# Editing a nanobody against a HicA family toxin

The target was a bacterial HicA family protein, the toxin of an addiction module.

Target sequence: MKMISGKALCKILERNGWKLKRITGSHHIYTKEGVDAILCVPVYSNRDLPKGTLKSIMKDAELTEKDLEQ

Starting nanobody: DVQLVESGGGLVQPGGSLRLSCAASGRTVSDLTTGWFRQAPGKEREFVVAILRNGIALDAVSLEGRFTISRDNAKNTVYLQINSLRPEDTAVYYCASTDDGGGGSVRPLRGEYYWGQGTLVTVSS

Folding the sequences together gives this model.
């Protein structure tokens, strides 16, 4: 699985209809109307997300590995 | 297994404050996402707030910041501070925990939770 930064994941989420609701420290909070999830994306410059964190967010955001490549 | 016991509910006046406690046993609370739900009479259970394993709180957008969650790892307890109480806050408040996901999200409706028994908060003038 290709690893990405929290910053890159935020852009992917926004392209997929997720709205940034709040930033708490380094954490960006996203929601999407009609989707039962509230996402917490850690953003540390261009540092890649931990693998477990990325997998969990993708599952709840209904993203595939293909979505990360765009 | 985790077992959750809520306490601190009661009768309060509008504008008042209340702190609910959720004592956890069987599991370390810092290894879980733990949150609070509420169910008013005749309504569906609704998400209030959760604290992720990393300590970040995720709240329901409509609550206007009146609900604050905190976690005391030494006491294995999660707290809900409710300020500026309104009659519409009257509900049974449930503590719930999940080890589902990687700790970067919460799913209020479809998440698989361990549930407490609930504690009643009544707000009346």
């Amino acid at each position: 699985m290709k690893m990405i930064s929290g910053k890159a994941l935020c852009k992917i989420l926004e392209r997929n209809g997720w709205k940034l609701k709040r930033i708490t420290g380094s954490h960006h909070i996203y929601t999407k109307e009609g989707v039962d999830a509230i996402l917490c994306v850690p953003v540390y410059s261009n540092r890649d997300l931990p693998k477990g964190t990325l997998k969990s967010i993708m599952k709840d955001a209904e993203l595939t590995e293909k979505d990360l490549e765009q | 297994d985790v077992q959750l016991v809520e306490s601190g509910g009661g009768l309060v006046q509008p504008g008042g404050s209340l702190r609910l406690s959720c004592a956890a046993s069987g599991r370390t609370v810092s290894d879980l996402t733990t949150g609070w739900f509420r169910q008013a009479p005749g309504k569906e259970r609704e998400f209030v707030v959760a604290i992720l394993r990393n300590g970040i709180a995720l709240d329901a957008v409509s609550l206007e910041g009146r609900f604050t969650i905190s976690r005391d790892n030494a006491k294995n307890t999660v707290y809900l501070q409710i300020n500026s109480l309104r009659p519409e806050d009257t509900a049974v408040y449930y503590c719930a925990s999940t080890d589902d996901g990687g700790g970067g999200s919460v799913r209020p409706l479809r998440g698989e939770y361990y549930w407490g028994q609930g504690t009643l908060v009544t707000v009346s003038s």

Residues are numbered sequentially along each chain, without an antibody numbering scheme. Every structure here was computed, and every verdict on binding comes from a prediction rather than a measurement.

The nanobody's CDR2 lay across the target's strands, with L52, I56 and L58 covering target H27, I29 and C40 and nearby I38, while its D59 formed a salt bridge with target R22. Framework F47 also met target I38.

In CDR3, G104 and V106 paired backbone to backbone with target C40 and I38. Binder D100, G102, S105 and R107 reached a helical face at target S56, K59 and D60, and binder residues 107 to 110 gathered around D36 in a target loop.

Each round edited the working design, the best so far, and was compared with it.

## Round 1: L109P

The CDR3 replacement L109P was predicted to impair binding. Leucine had rested against target D36 and hydrogen bonded to it through the backbone, whereas the variant could not be placed reliably. Proline lacks a backbone NH, which may have cost that bond.

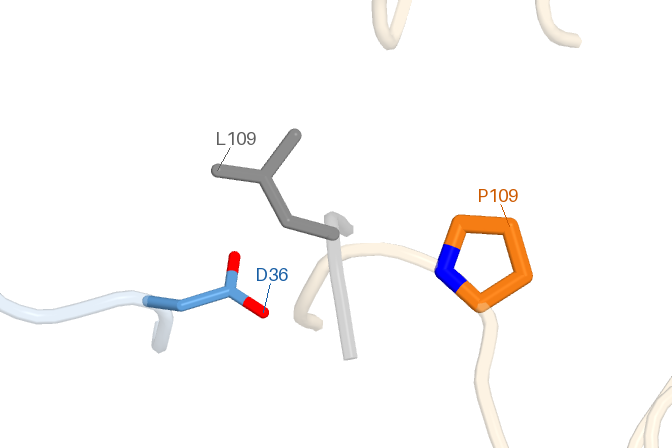
L109P near target D36, with the variant laid onto the earlier pose, the old side chain gray, the new one orange and the target blue. The close-ups each come from a single predicted structure, whose polar contacts are dashed; only those that persist from model to model count as bonds in the text.

## Round 2: D100S/L109G

With D100S/L109G, the nanobody was predicted to bind worse. Serine removed the charge that paired with target K59, and glycine removed the side chain beside target D36. The resulting pose was uncertain, and either replacement could have been responsible.

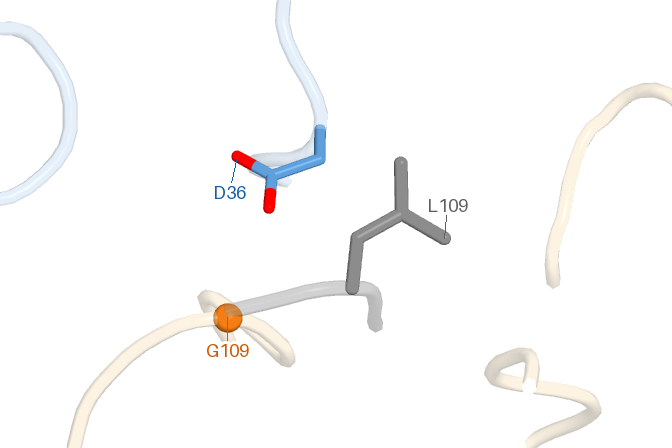
L109G beside target D36.

## Round 3: L58E

L58E, in CDR2, was predicted to impair binding. Leucine had covered target I29 and I38, and no dependable pose emerged with glutamate. Burying a charge against these hydrocarbon side chains was probably costly.

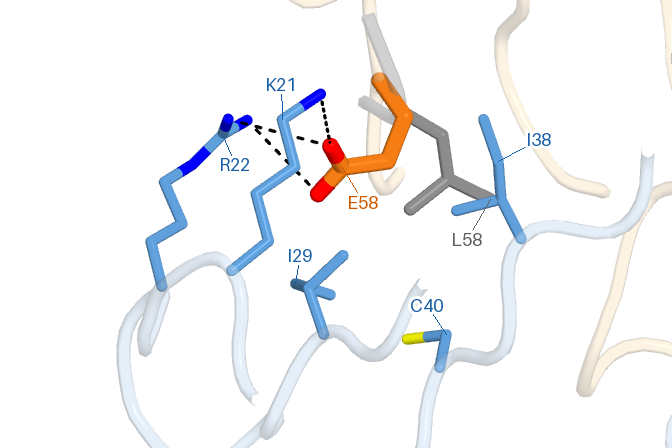
L58E with target K21, R22, I29, I38 and C40.

## Round 4: L109Y

L109Y was predicted to improve binding. Tyrosine kept leucine's backbone hydrogen bond and close contact with target D36, and binder R110 now leaned on that aspartate too. The broad ring may have helped seat this end of CDR3. The variant became the working design.

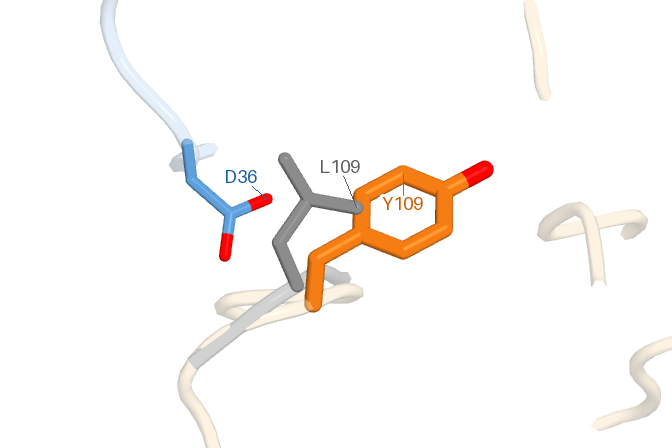
L109Y beside target D36.

## Round 5: L58F/R107S

The pair L58F/R107S was predicted to bind far worse. Phenylalanine brought extra bulk to target I29 and I38, while serine gave up arginine's salt bridge with target D60 and its reach along D36 and A37. With no trustworthy pose, crowding and lost charge both remained possible causes.

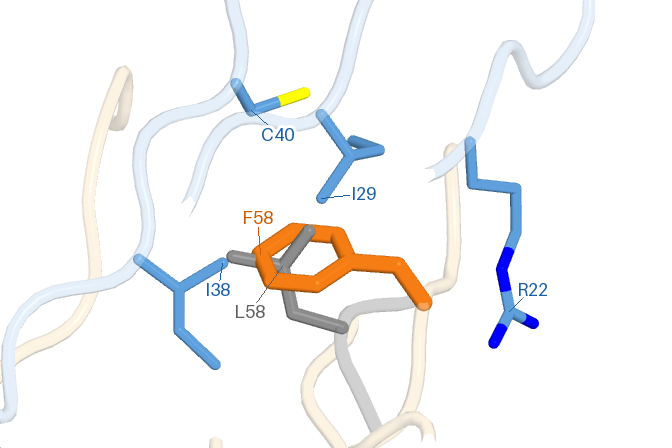
L58F with target R22, I29, I38 and C40.

## Round 6: P108A/Y109R

P108A/Y109R was predicted to impair binding severely. Both original residues had touched target D36, and the variant's position was unresolved. Arginine might seem a natural partner for aspartate, but any attraction apparently failed to offset losing proline's stiffness, tyrosine's ring or both.

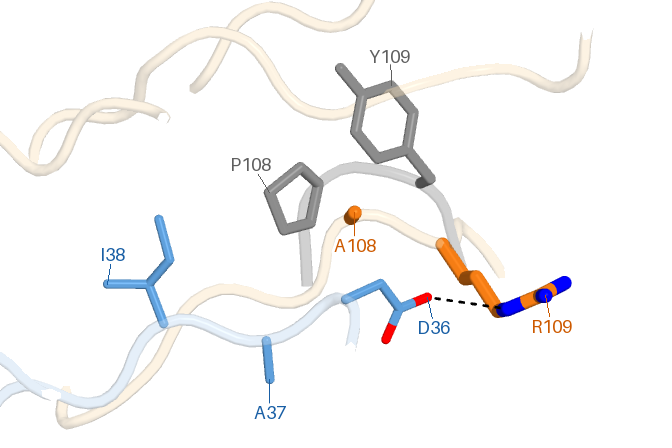
P108A/Y109R with target D36, A37 and I38.

## Round 7: G102P

A design carrying G102P was predicted to bind worse. In the working design, G102 only grazed target S56, and neighboring G101 supplied the backbone hydrogen bond to it. Proline pressed against S56, but that bond disappeared, perhaps because the ring restricted this glycine-rich stretch of CDR3.

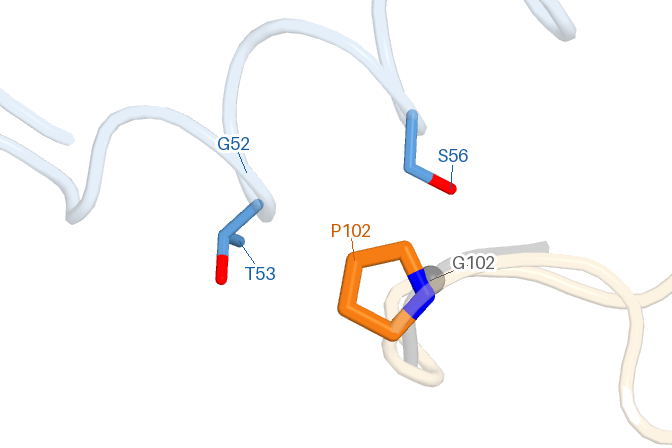
G102P with target G52, T53 and S56.

## Round 8: R110H

R110H left predicted binding about the same. Histidine preserved the backbone bond and contact with target D36 and added another hydrogen bond, while binder R107 no longer sat near the like charge of target K59. These apparent gains brought no clear benefit, so arginine stayed.

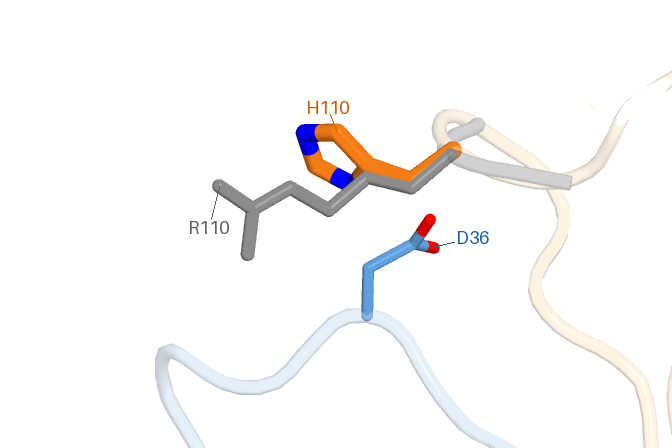
R110H beside target D36.

## Round 9: G101E

For G101E, the prediction was worse binding. Glycine's backbone bond to target S56 vanished, and glutamate found no lasting partner. Binder R110 gained bonds to the backbones of target D36 and D60 and a salt bridge with E62, while binder R107 slipped off D36. The loop seems to have rearranged at a net cost.

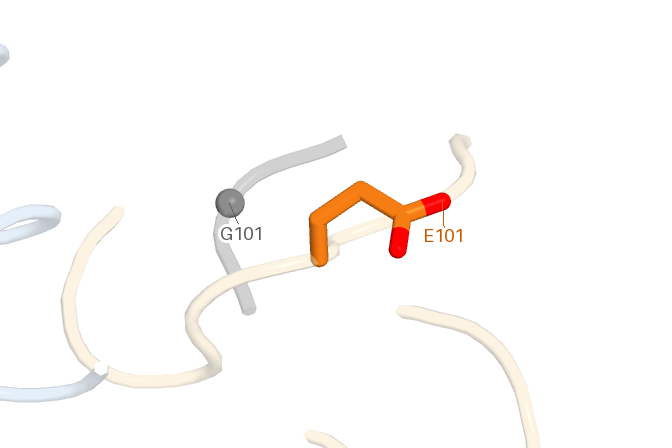
G101E, with the old binder laid onto the new pose and no target residue close enough to draw.

## Round 10: L52T/R107K

Together, L52T/R107K were predicted to impair binding. Lysine retained arginine's contacts, including the salt bridge with target D60, and avoided target K59. Threonine, however, lost leucine's contact with target C40, and binder A57 lost its backbone bond to target R22. This suggests a loosened CDR2, though neither replacement was tested alone.

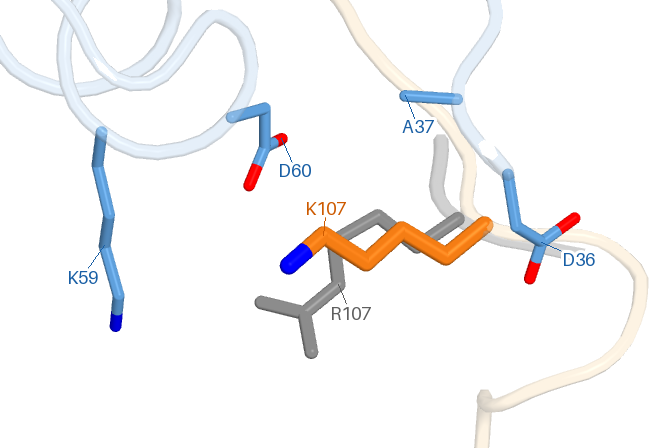
R107K with target D36, A37, K59 and D60.

## Round 11: P108L/Y109D

The P108L/Y109D variant was predicted to bind worse. Leucine extended proline's contact from target D36 to A37 and I38 and gained a backbone bond with D36. Aspartate lost tyrosine's backbone bond and put a negative charge beside D36, a plausible penalty. Binder G101 also released target S56, and binder R107 moved off D36 and away from K59.

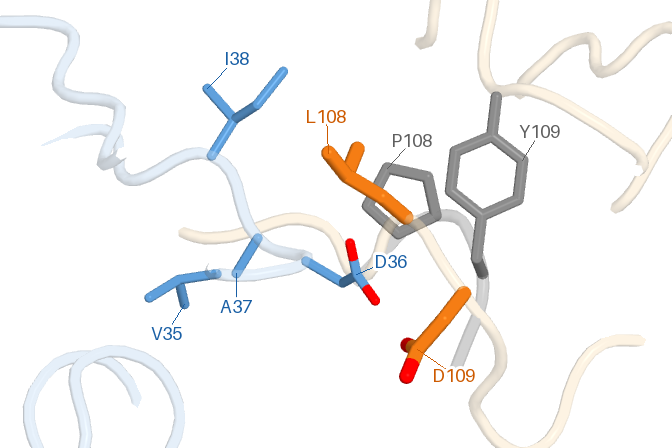
P108L/Y109D with target V35, D36, A37 and I38.

## Round 12: T98A

T98A was predicted to impair binding. Neither residue at this early CDR3 position held on to the target, yet the bond from binder G101 to target S56 was lost. Threonine may have supported the loop's shape from a distance.

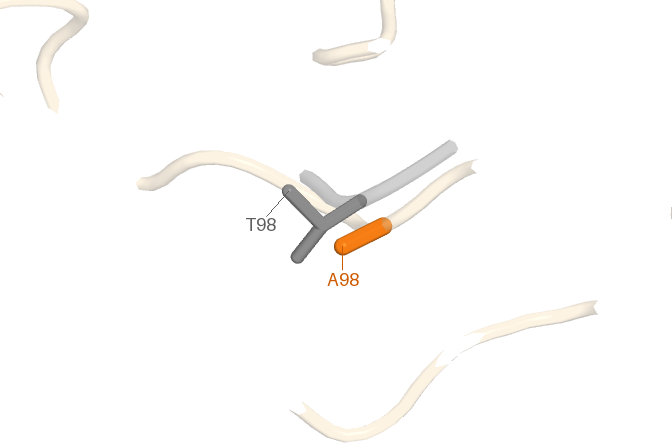
T98A, with no target residue close enough to draw.

## Round 13: Y109G

With Y109G, the design was predicted to bind far worse, and it had no reliable pose. Glycine could in principle still make tyrosine's backbone bond to target D36, so the side chain probably mattered, by covering D36 or steadying the loop.

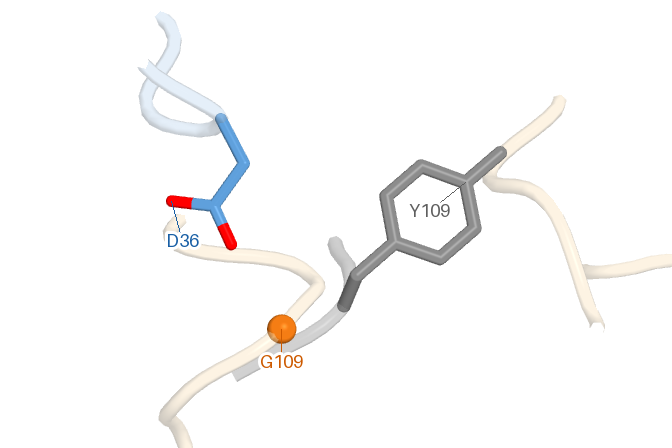
Y109G beside target D36.

## Round 14: R110K/Y113W

R110K/Y113W was predicted to improve binding. Lysine engaged target D36 just as arginine had, and neither aromatic residue at CDR3 position 113 made a persistent target contact. The contacts do not explain the gain, and neither replacement can take sole credit. Both joined the working design.

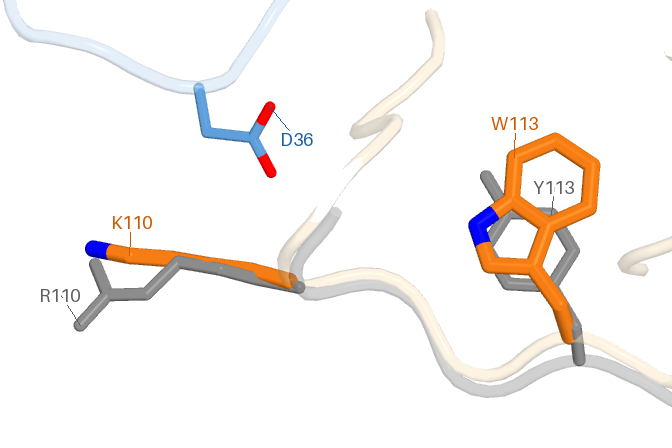
R110K/Y113W with target D36.

## Round 15: G101R/P108G

A large loss of binding was predicted for G101R/P108G. It put a long, charged side chain where glycine had bonded to target S56, and a flexible residue where proline had met target D36. Either could have unsettled CDR3, and the model gave no clear placement.

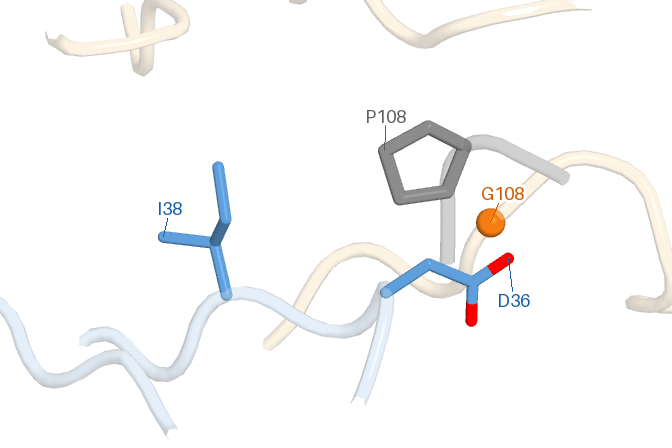
P108G with target D36 and I38.

## Round 16: P108W

P108W was predicted to impair binding sharply, leaving the pose in doubt. Proline had fitted compactly against target D36. Leucine had been accommodated here in round 11, so tryptophan's greater bulk may have been the problem.

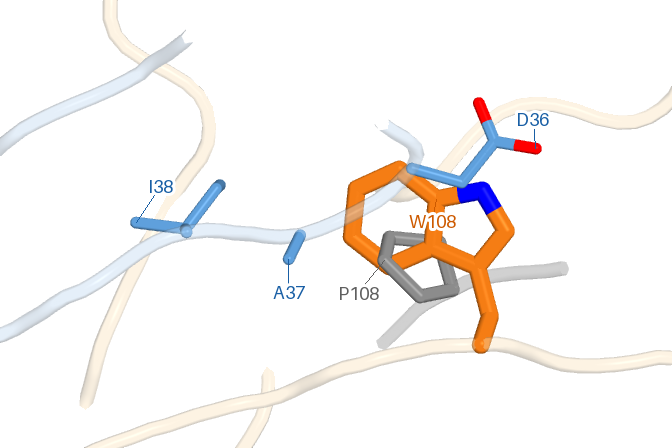
P108W with target D36, A37 and I38.

## Round 17: K110H

K110H made little difference to predicted binding. As in round 8, histidine kept the existing contacts with target D36 and added a hydrogen bond. The backbone bond shared by arginine, lysine and histidine may matter more than the choice among them. Lysine was retained.

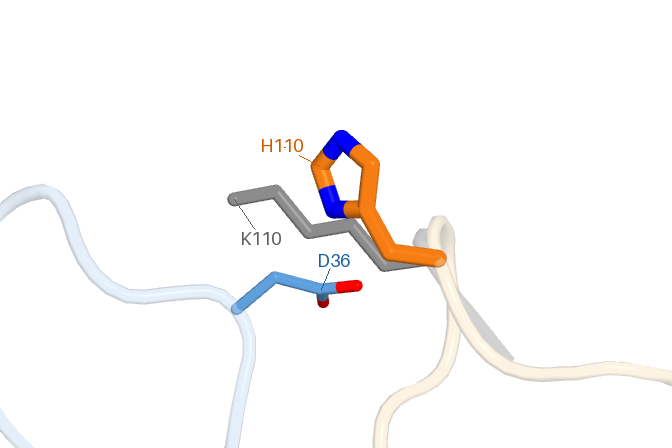
K110H beside target D36.

## Round 18: G104W

G104W was predicted to improve binding greatly. Glycine had offered only backbone pairing with target C40. Tryptophan preserved it, nestled against C40 and P42 on the strand and T53 and I57 on the helix, and hydrogen bonded to T53. Binder R107 also moved clear of target K59. The large ring apparently filled a mostly nonpolar space between strand and helix, and it was kept.

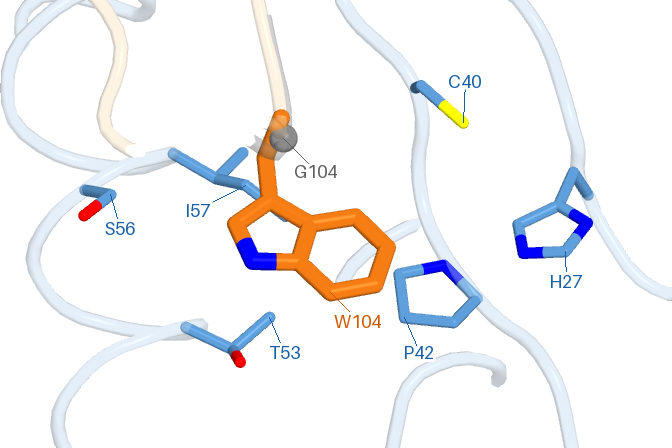
G104W with target H27, C40, P42, T53, S56 and I57.

## The resulting design

The best design overall carried G104W/L109Y/R110K/Y113W. It had a confidently modelled interface and was predicted to bind far better than the starting nanobody.

Final nanobody: DVQLVESGGGLVQPGGSLRLSCAASGRTVSDLTTGWFRQAPGKEREFVVAILRNGIALDAVSLEGRFTISRDNAKNTVYLQINSLRPEDTAVYYCASTDDGGGWSVRPYKGEWYWGQGTLVTVSS

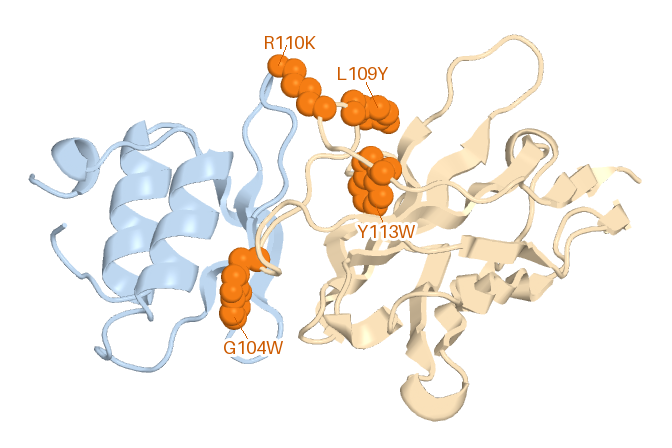
The whole final complex, with the target pale blue, the binder pale orange and the side chains that differ from the start as orange spheres.

## What this target wants from a binder

The predictions favor a CDR3 that pairs its backbone with target I38 and C40 through binder positions 106 and 104, with tryptophan at 104 reaching target P42, T53 and I57. Target D60 was served by a hydrogen bond from binder S105 and a positive side chain at 107.

Around target D36, they favor proline at binder position 108 and a large uncharged residue at 109, with tyrosine the best tried. Lysine, arginine and histidine all fitted at 110. On the strands, they favor keeping the binder's hydrophobic F47, L52, I56 and L58 over target H27, I29, I38 and C40, with binder D59 opposite target R22.

The predictions argue against glutamate at binder position 58, tryptophan at 108, and proline or glycine at 109. Charged residues at 109 also fared poorly, though only in paired replacements. Binder T98, G101 and G102 seem best left alone: changing any one cost the hydrogen bond to target S56 and lowered predicted binding, although that bond was not among the final design's contacts.